# Mutating a minibinder against a Bergeyella porcorum cell wall-associated hydrolase

The target is the cell wall-associated hydrolase (invasion-associated protein) of Bergeyella porcorum.

Target sequence, possibly a single domain: MKAIANISVVSVTAQRDAAAPLLTQFLFGESMEVLDSKGDWLRVKGHFDGCEGWVNALQVQQISEEDFAKRQTELITTQVLFYNQGEDRYLLSLGSEVERENPEEVPTDSLRERIVAGVLSFLNVPSLAGGRSFFGVDAAALVQLVFKVNGVALPRFADAQATIGEALTFIEEAEWGDVAFFEDGEGRICHCGIMLEDQKIIHAHGKVRIDHIDSIGIFNKDLNKHTHKLRFVKKMISV

Starting minibinder sequence: MKRARVVIMLRKDGSVRQVSLRIANADDPRQSPVEQYHRDEGDRVVRVGDFPTLEEAMAAGRKAKEEIES

Backbone model:
């Protein structure tokens, strides 16, 4: 059985409880596999990134295999958009999927230009663990959404994202649009961001912000300290 | 005389954490603050060499990293 997110943002939680830890969010129109049904809750697995968890059954529409097979969608590439469906009105976030063309989606810029412009449009969006919308993102969701709307599918979480692309030998080789990955005290990937020019990085930490980056890692000028330890930079844009 | 200095930071297990490059005076043996930071965190800091050009420095750094990881 398939289901479609039919509100702006569908929270995916670790347990059948609205107060449970937020694992991720599905955006309007994103599809999922229904694995189980327990009361008011569905156990689901997202089709885009394979994330699994519990959703409120009132926030999705179950759809037949036949209707799912016929379904065709386009991506919302605008940051925030009002969308009307019959008498219902929704506020959609970038990366949502709808049955319409975006008349302003005629790419004249390179993929690199679009990635960097896209991530800059998220400046000052709140940081939210498990968040995946223009009203709250974690570090990996920011990267995933910006790449998604430009035709590049990335995994949901930073550790899986870090397995993709070619690692640069020298941080000095990094180009704007490359993705930097950061490690915890155990050497595990725990954070990421998109490289900008002039030794800057944009990432979600408290909010989506631009900080300085050097070979130690991200330096937060407001806190006057390094906050994230650099593991490597990956080239994910083939040009 | 200014040179392109290449340094490799190695984790305790011998794996490469980072290869770095900076401009340094050939007669100044001091480590940079970045190199000192990684040493203080437990890395071994290995100087690959000082090179007259960026191209030579980068080639040497890649070769040294490949030799360690092979």
């Amino acid at each position: 059985m398939k289901a479609i997110a039919n509100i702006s943002v569908v929270s995916v939680t670790a347990q059948r409880d609205a107060a449970a830890p937020l694992l991720t969010q599905f955006l309007f129109g994103e599809s999922m596999e229904v694995l189980d049904s327990k009361g008011d809750w569905l156990r689901v697995k997202g089709h885009f990134d394979g994330c699994e968890g519990w959703v409120n059954a009132l926030q999705v529409q179950q759809i037949s295999e036949e209707d799912f097979a016929k379904r065709q969608t386009e991506l919302i590439t605008t940051q925030v958009l009002f969308y009307n469906q019959g008498e219902d009105r929704y506020l959609l976030s970038l990366g949502s999927e709808v049955e319409r063309e975006n008349p302003e989606e005629v790419p004249t810029d390179s993929l690199r230009e679009r990635i960097v412009a896209g991530v800059l449009s998220f400046l000052n969006v709140p940081s939210l663990a498990g968040g995946r919308s223009f009203f709250g993102v974690d570090a990996a969701a920011l990267v995933q959404l910006v790449f998604k709307v430009n035709g590049v599918a990335l995994p949901r979480f930073a550790d899986a994202q870090a397995t993709i692309g070619e690692a640069l030998t020298f941080i000095e080789e990094a180009e704007w649009g490359d993705v930097a990955f950061f490690e915890d005290g155990e050497g595990r990937i725990c954070h990421c961001g998109i490289m900008l020019e002039d030794q800057k990085i944009i990432h979600a930490h408290g909010k989506v912000r631009i900080d300085h980056i050097d070979s130690i890692g991200i330096f937060n000028k407001d806190l006057n300290k390094h906050t994230h330890k650099l593991r490597f930079v990956k080239k994910m844009i083939s040009v | 005389m200014k040179r392109a200095r290449v340094v490799i930071m190695l984790r305790k297990d011998g794996s490469v954490r980072q290869v770095s490059l900076r401009i340094a005076n050939a007669d100044d043996p001091r480590q940079s603050p970045v190199e000192q930071y990684h040493r203080d965190e437990g890395d071994r800091v290995v100087r690959v060499g000082d090179f007259p050009t960026l191209e030579e420095a980068m080639a040497a750094g890649r070769k040294a990293k490949e030799e360690i990881e092979s």

Nothing here comes from a measurement: the structures and the effects on binding are all predictions.

## Round 1: Arg17Asn

In the Arg17Asn variant, predicted binding is about as strong as in the starting design, which remains the incumbent. Arg17, on the binder's second strand, forms a salt bridge with target Glu183 but also sits near the positive target Lys229. Asparagine gives up both the attraction and the repulsion, which may roughly cancel. Nearby, binder Gln18 trades its hydrogen bond to the target's Ser215 backbone for bonds to the backbone of Leu230 and Arg231.

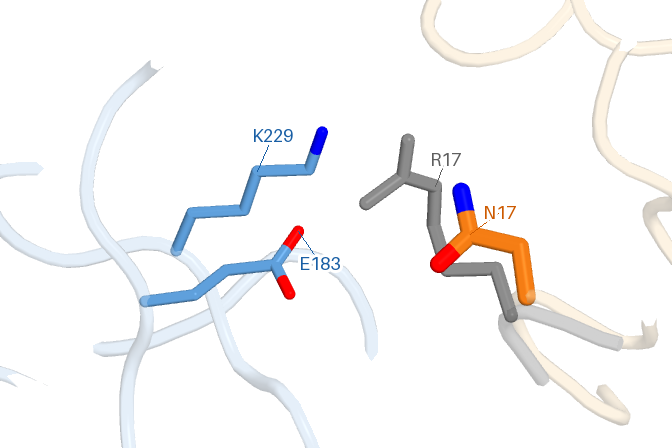
Arg17Asn beside target Glu183 and Lys229, with the old side chain gray, the new one orange and target residues blue. Dashes in these pictures mark polar contacts in a single prediction; some don't hold up in repeat predictions, and the text doesn't count them.

## Round 2: Lys2Tyr/Tyr37Phe

The Lys2Tyr/Tyr37Phe variant shows poorer predicted binding and is dropped. Binder Lys2 is a loop residue without a lasting target contact, while Tyr37, in the first helix, rests against target Ile216. The variant cannot be placed reliably on the target, and neither mutation can be blamed individually.

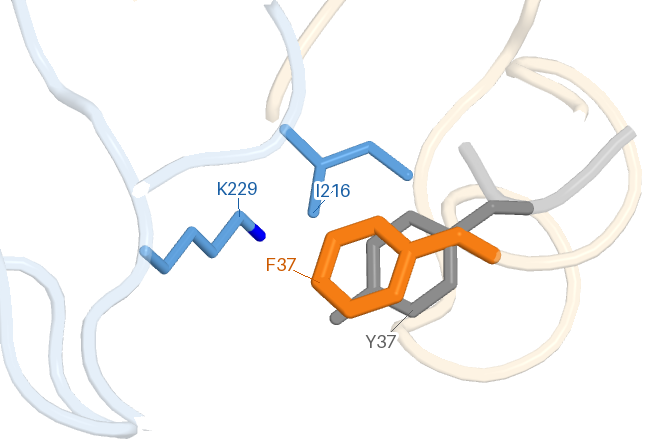
Tyr37Phe with target Ile216 and Lys229.

## Round 3: Leu21Arg

Versus the incumbent, Leu21Arg is predicted to bind about equally well, so it is not kept. Leu21, on the binder's second strand, lies against target Phe170. Arginine preserves that contact and also reaches target Glu172. Its long hydrocarbon stem probably stands in for leucine against the ring.

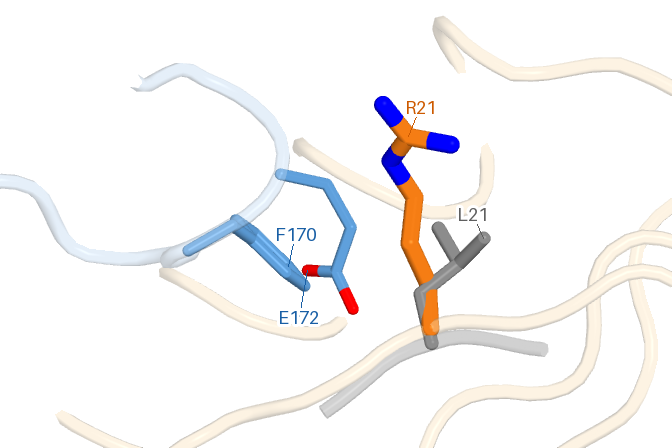
Leu21Arg next to target Phe170 and Glu172.

## Round 4: Met58Leu/Lys65Tyr

If Met58Leu/Lys65Tyr is made, the binder is expected to bind worse, and the incumbent stays. In the binder's second helix, Met58 contacts target Phe170 and Lys65 only grazes target Thr169. No dependable complex emerges for the variant. Branched leucine might fit the ring less well than flexible methionine, or tyrosine might be too bulky.

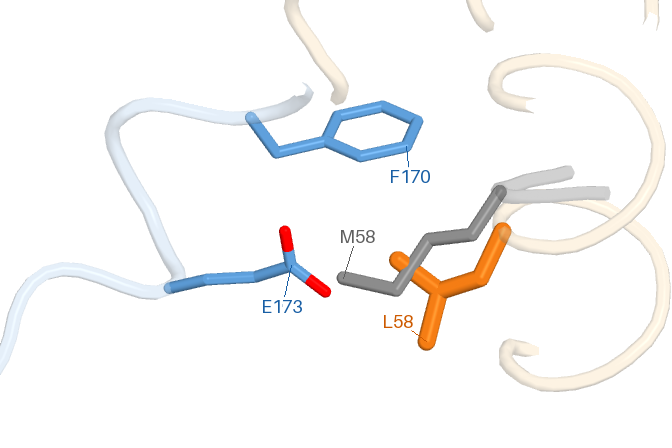
Met58Leu with target Phe170 and Glu173.

## Round 5: Arg62Lys

In the Arg62Lys variant, the modelled grip on the target roughly matches the incumbent's, and arginine is retained. Arg62, in the binder's second helix, leans on target Thr169 and forms a salt bridge with target Glu173. Lysine does both and also touches target Phe170, suggesting that either long, positive side chain serves.

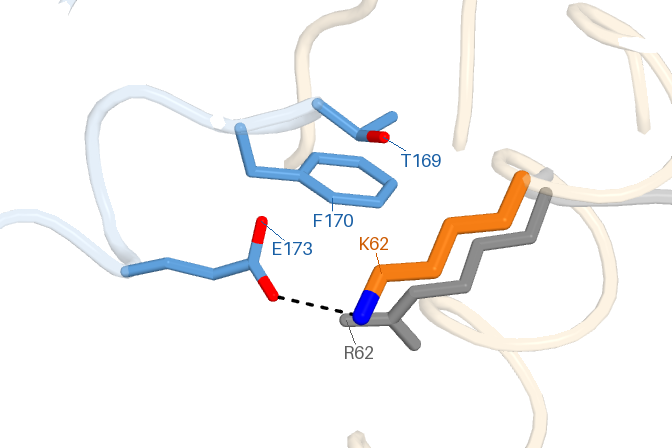
Arg62Lys among target Thr169, Phe170 and Glu173.

## Round 6: Arg62Leu

The Arg62Leu variant shows weaker computed binding and is set aside. Its position on the target is uncertain, but leucine cannot form the salt bridge to target Glu173. Since lysine is tolerated here, the likely requirement is positive charge, reach or both.

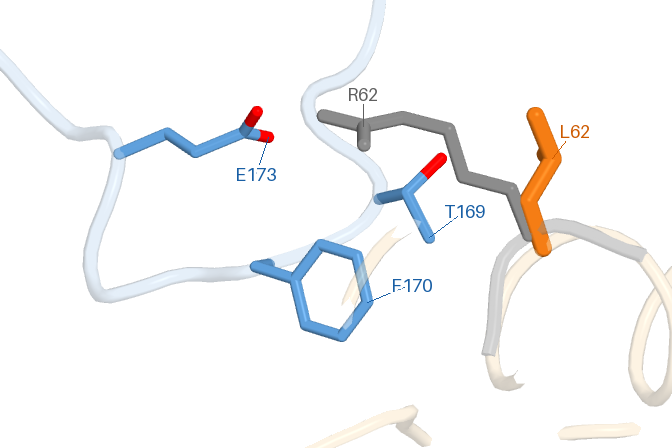
Arg62Leu among target Thr169, Phe170 and Glu173.

## Round 7: His38Gly

Compared with the incumbent, His38Gly is predicted to bind worse and is discarded. His38, in the binder's first helix, only brushes target Ser215 and Ile216, and the variant has no trustworthy placement, so contacts explain little. Glycine tends to destabilize helices and may loosen the one that presents binder Val34 and Tyr37 to the target.

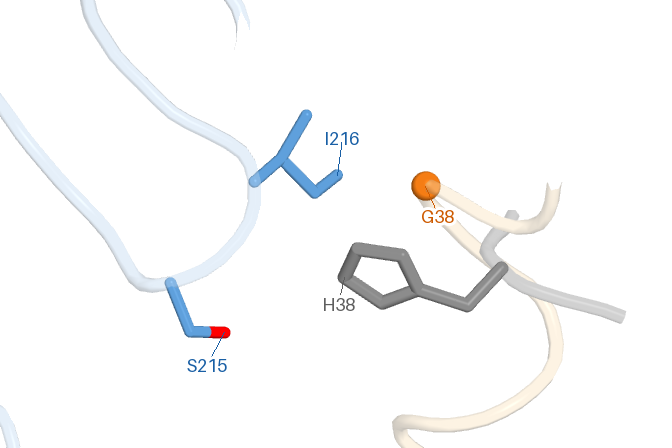
His38Gly, overlaid on the incumbent's pose, with target Ser215 and Ile216.

## Round 8: Arg17Lys/Val34Ile

With Arg17Lys/Val34Ile, the binder is expected to hold the target less well, so neither mutation is kept. Lysine preserves the charge that binder Arg17 offers target Glu183, with a different geometry. Isoleucine enlarges binder Val34, which meets target Ile216 from the first helix. Because asparagine is tolerated at position 17 in this design, crowding at 34 is plausible, but the bound arrangement is unresolved and either mutation could be responsible.

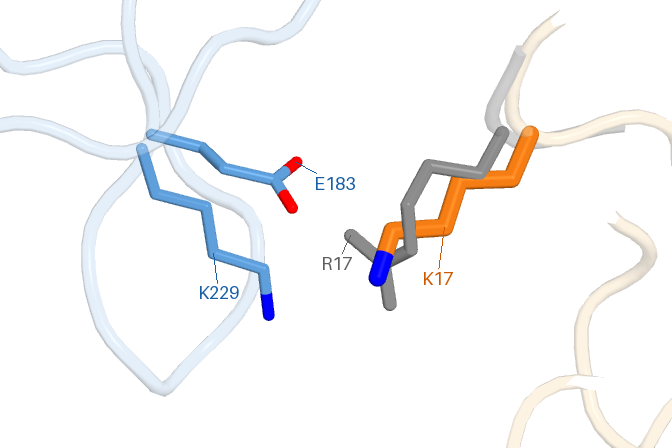
Arg17Lys near target Glu183 and Lys229.

## Round 9: Gln18Arg

In the Gln18Arg variant, predicted affinity is about level with that of the incumbent, which stays. Gln18, on the binder's second strand, sits against target Ser215 and hydrogen bonds to its side chain and backbone. Arginine keeps the backbone bond, adds another to target Leu230 and shifts its packing there. It looks like an even exchange.

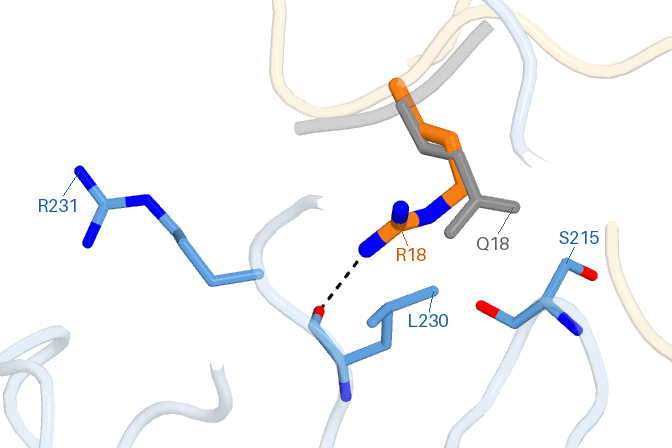
Gln18Arg with target Ser215, Leu230 and Arg231.

## Round 10: Leu21Asn

The Leu21Asn variant shows poorer modelled binding and is not carried forward. No clear binding mode is found. Leucine and arginine at this binder position both reach target Phe170, whereas asparagine is probably too short and polar to cover that ring.

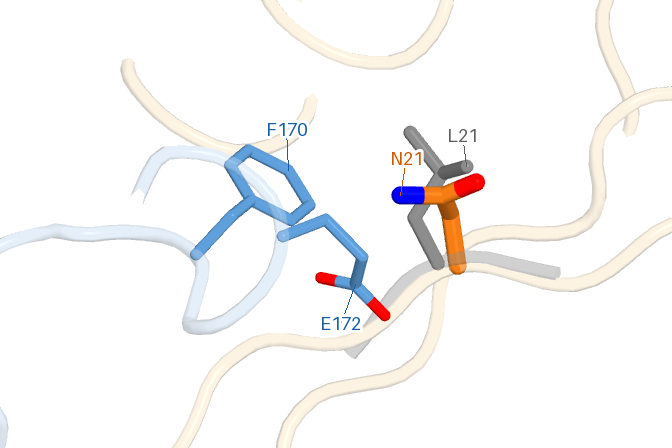
Leu21Asn next to target Phe170 and Glu172.

## Round 11: Ser15Thr

Versus the incumbent, Ser15Thr binds about equally well in the prediction, and serine stays. Neither side chain makes a consistent target contact from this spot on the binder's second strand, so the extra methyl group apparently has nothing to act on.

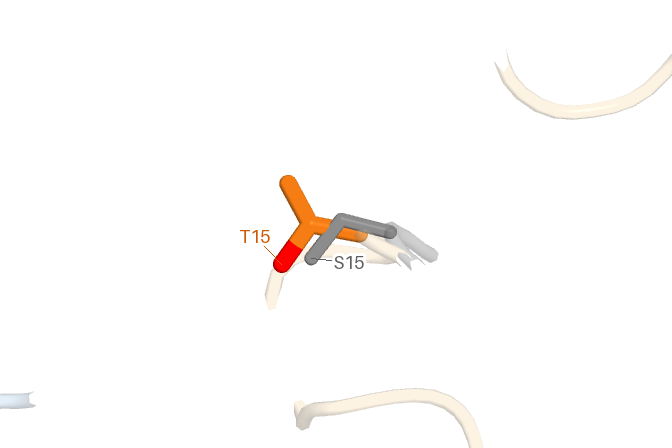
Ser15Thr, with no target residue near enough to draw.

## Round 12: Met9Phe/Gln18Tyr

If Met9Phe/Gln18Tyr is made, the binder is predicted to bind far better, and this variant becomes the incumbent. Position 9, on the binder's first strand, has no persistent target contact before or after. Position 18 changes partners: glutamine's bonds to target Ser215 disappear, and tyrosine lies against target Thr169 and Phe170.

The surroundings rearrange too. Binder Val19 leaves those two target residues and binder Leu21 leaves Phe170, while binder Val6 now meets that ring. Binder Arg17 gains a hydrogen bond to the backbone of target Leu230. An aromatic side chain covering a largely nonpolar patch is an appealing explanation, but Phe9 could contribute through the binder's own fold, and neither mutation is tested alone.

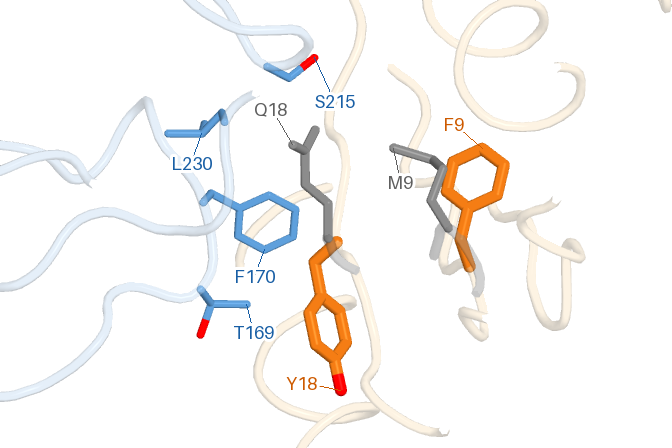
Met9Phe/Gln18Tyr with target Thr169, Phe170, Ser215 and Leu230.

## Round 13: Gly61Leu

In the Gly61Leu variant, computed binding is far weaker than in the new incumbent, so glycine remains. Gly61, in the binder's second helix, just skims target Phe170. The variant settles into no reliable orientation, and a reasonable guess is that leucine takes space needed by that ring or by neighboring binder side chains.

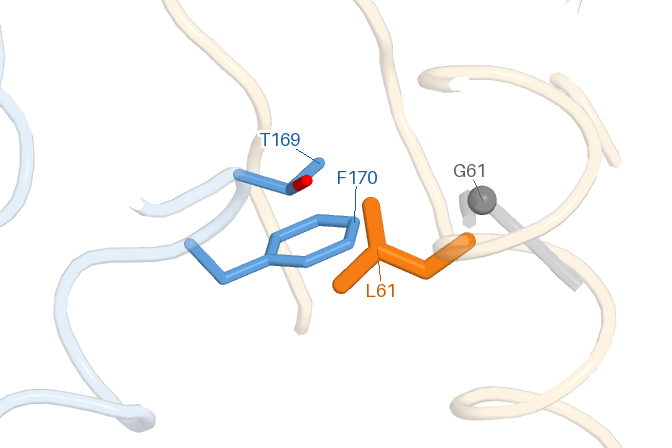
Gly61Leu, overlaid on the incumbent's pose, with target Thr169 and Phe170.

## Round 14: Arg17Asn

The Arg17Asn variant shows much poorer predicted binding and is rejected. Binder Arg17 now combines its salt bridge to target Glu183 with the backbone bond to target Leu230, and without it the complex is poorly defined. The same mutation is neutral in round 1, so the rearranged interface seems to depend more on this arginine. Tolerance in one background need not carry over to another.

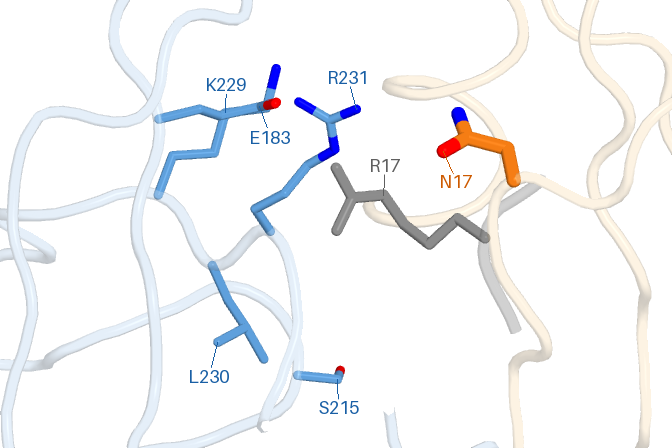
Arg17Asn with target Glu183, Ser215, Lys229, Leu230 and Arg231.

## Round 15: Pro33Val

Against the incumbent, Pro33Val is predicted to bind far worse, and proline stays. Binder Pro33 has no stable target contact and the variant's placement is unclear, so contacts do not explain the loss. Proline's restricted backbone may help position the first helix, including neighboring Val34.

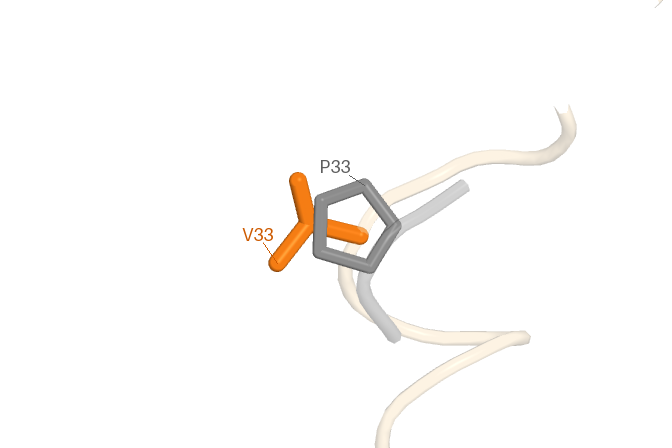
Pro33Val, with no target residue within drawing range.

## Round 16: Tyr37Phe

If Tyr37Phe is made, the binder is expected to bind better, and the mutation joins Met9Phe/Gln18Tyr in the incumbent. The ring contacts target Ile216 with or without its hydroxyl. Elsewhere, binder Glu41 gains packing against target Lys229, binder Arg11 is no longer close to that lysine's like charge, and binder Val19 loses contact with target Ser215.

A less polar ring may suit the isoleucine, and reduced repulsion may help. The loss in round 2 could therefore reflect Lys2Tyr or the earlier background.

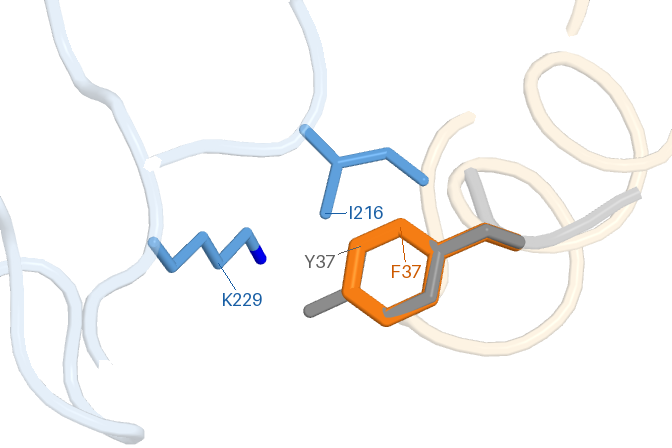
Tyr37Phe beside target Ile216 and Lys229.

## Round 17: Val34Phe

In the Val34Phe variant, the predicted hold on the target is far weaker than the incumbent's, so valine is kept. Binder Val34 already touches target Ile216, and the phenylalanine version yields no convincing complex. Limited room would fit both this result and the Val34Ile-containing pair in round 8.

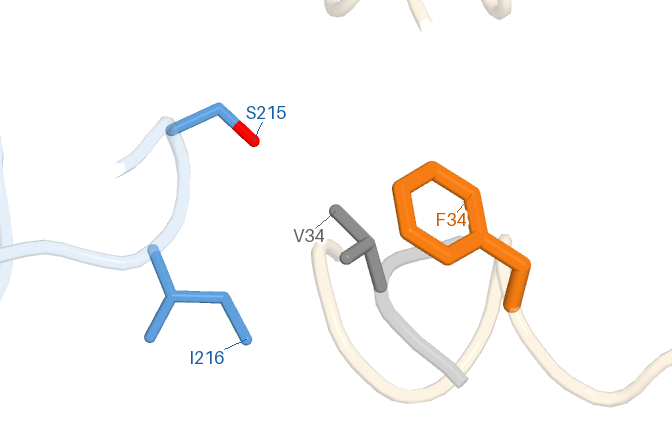
Val34Phe, overlaid on the incumbent's pose, with target Ser215 and Ile216.

## What this target wants from a binder

The best design overall is Met9Phe/Gln18Tyr/Tyr37Phe. Its interface is modelled with confidence, and it is predicted to bind far better than the start.

Final sequence: MKRARVVIFLRKDGSVRYVSLRIANADDPRQSPVEQFHRDEGDRVVRVGDFPTLEEAMAAGRKAKEEIES

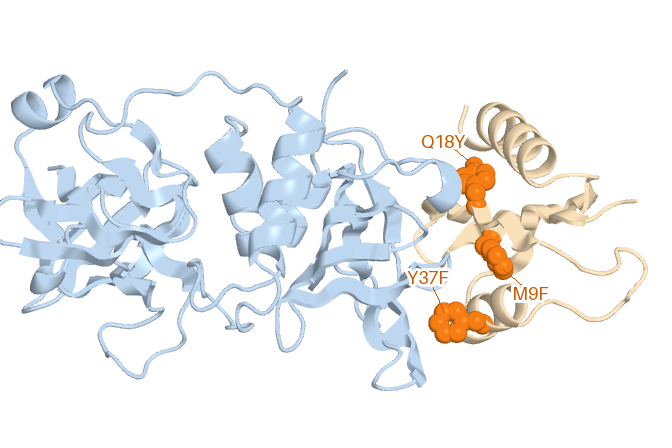
The whole final complex, with the target pale blue, the binder pale orange and the side chains changed from the start as orange spheres.

The predictions favor nonpolar cover for two target patches. At Thr169 and Phe170, the binder supplies aromatic Tyr18, introduced together with Phe9, supported by Val6, Ser20, Met58, Arg62 and Lys65. At target Ile216, the preferred binder pair is a compact Val34 and phenylalanine rather than tyrosine at 37.

Around these patches, the models favor long, complementary charged side chains: binder Arg11 and Arg17 for target Glu183, binder Glu41 for target Lys229, and binder Arg62 for target Glu173, where lysine also serves in the starting design. Binder Ser15, Ser20 and Lys65 add hydrogen bonds to target Arg231, Glu172 and Thr169, respectively. Several of these roles rest on modelled contacts alone.

In the binder, the predictions argue against bulk at 34 or 61, leucine at 62, asparagine at 21 while that position covers the target's ring, and losing Arg17 from the rearranged interface. They also favor keeping Pro33 and His38, which may shape the first helix despite making little or no target contact.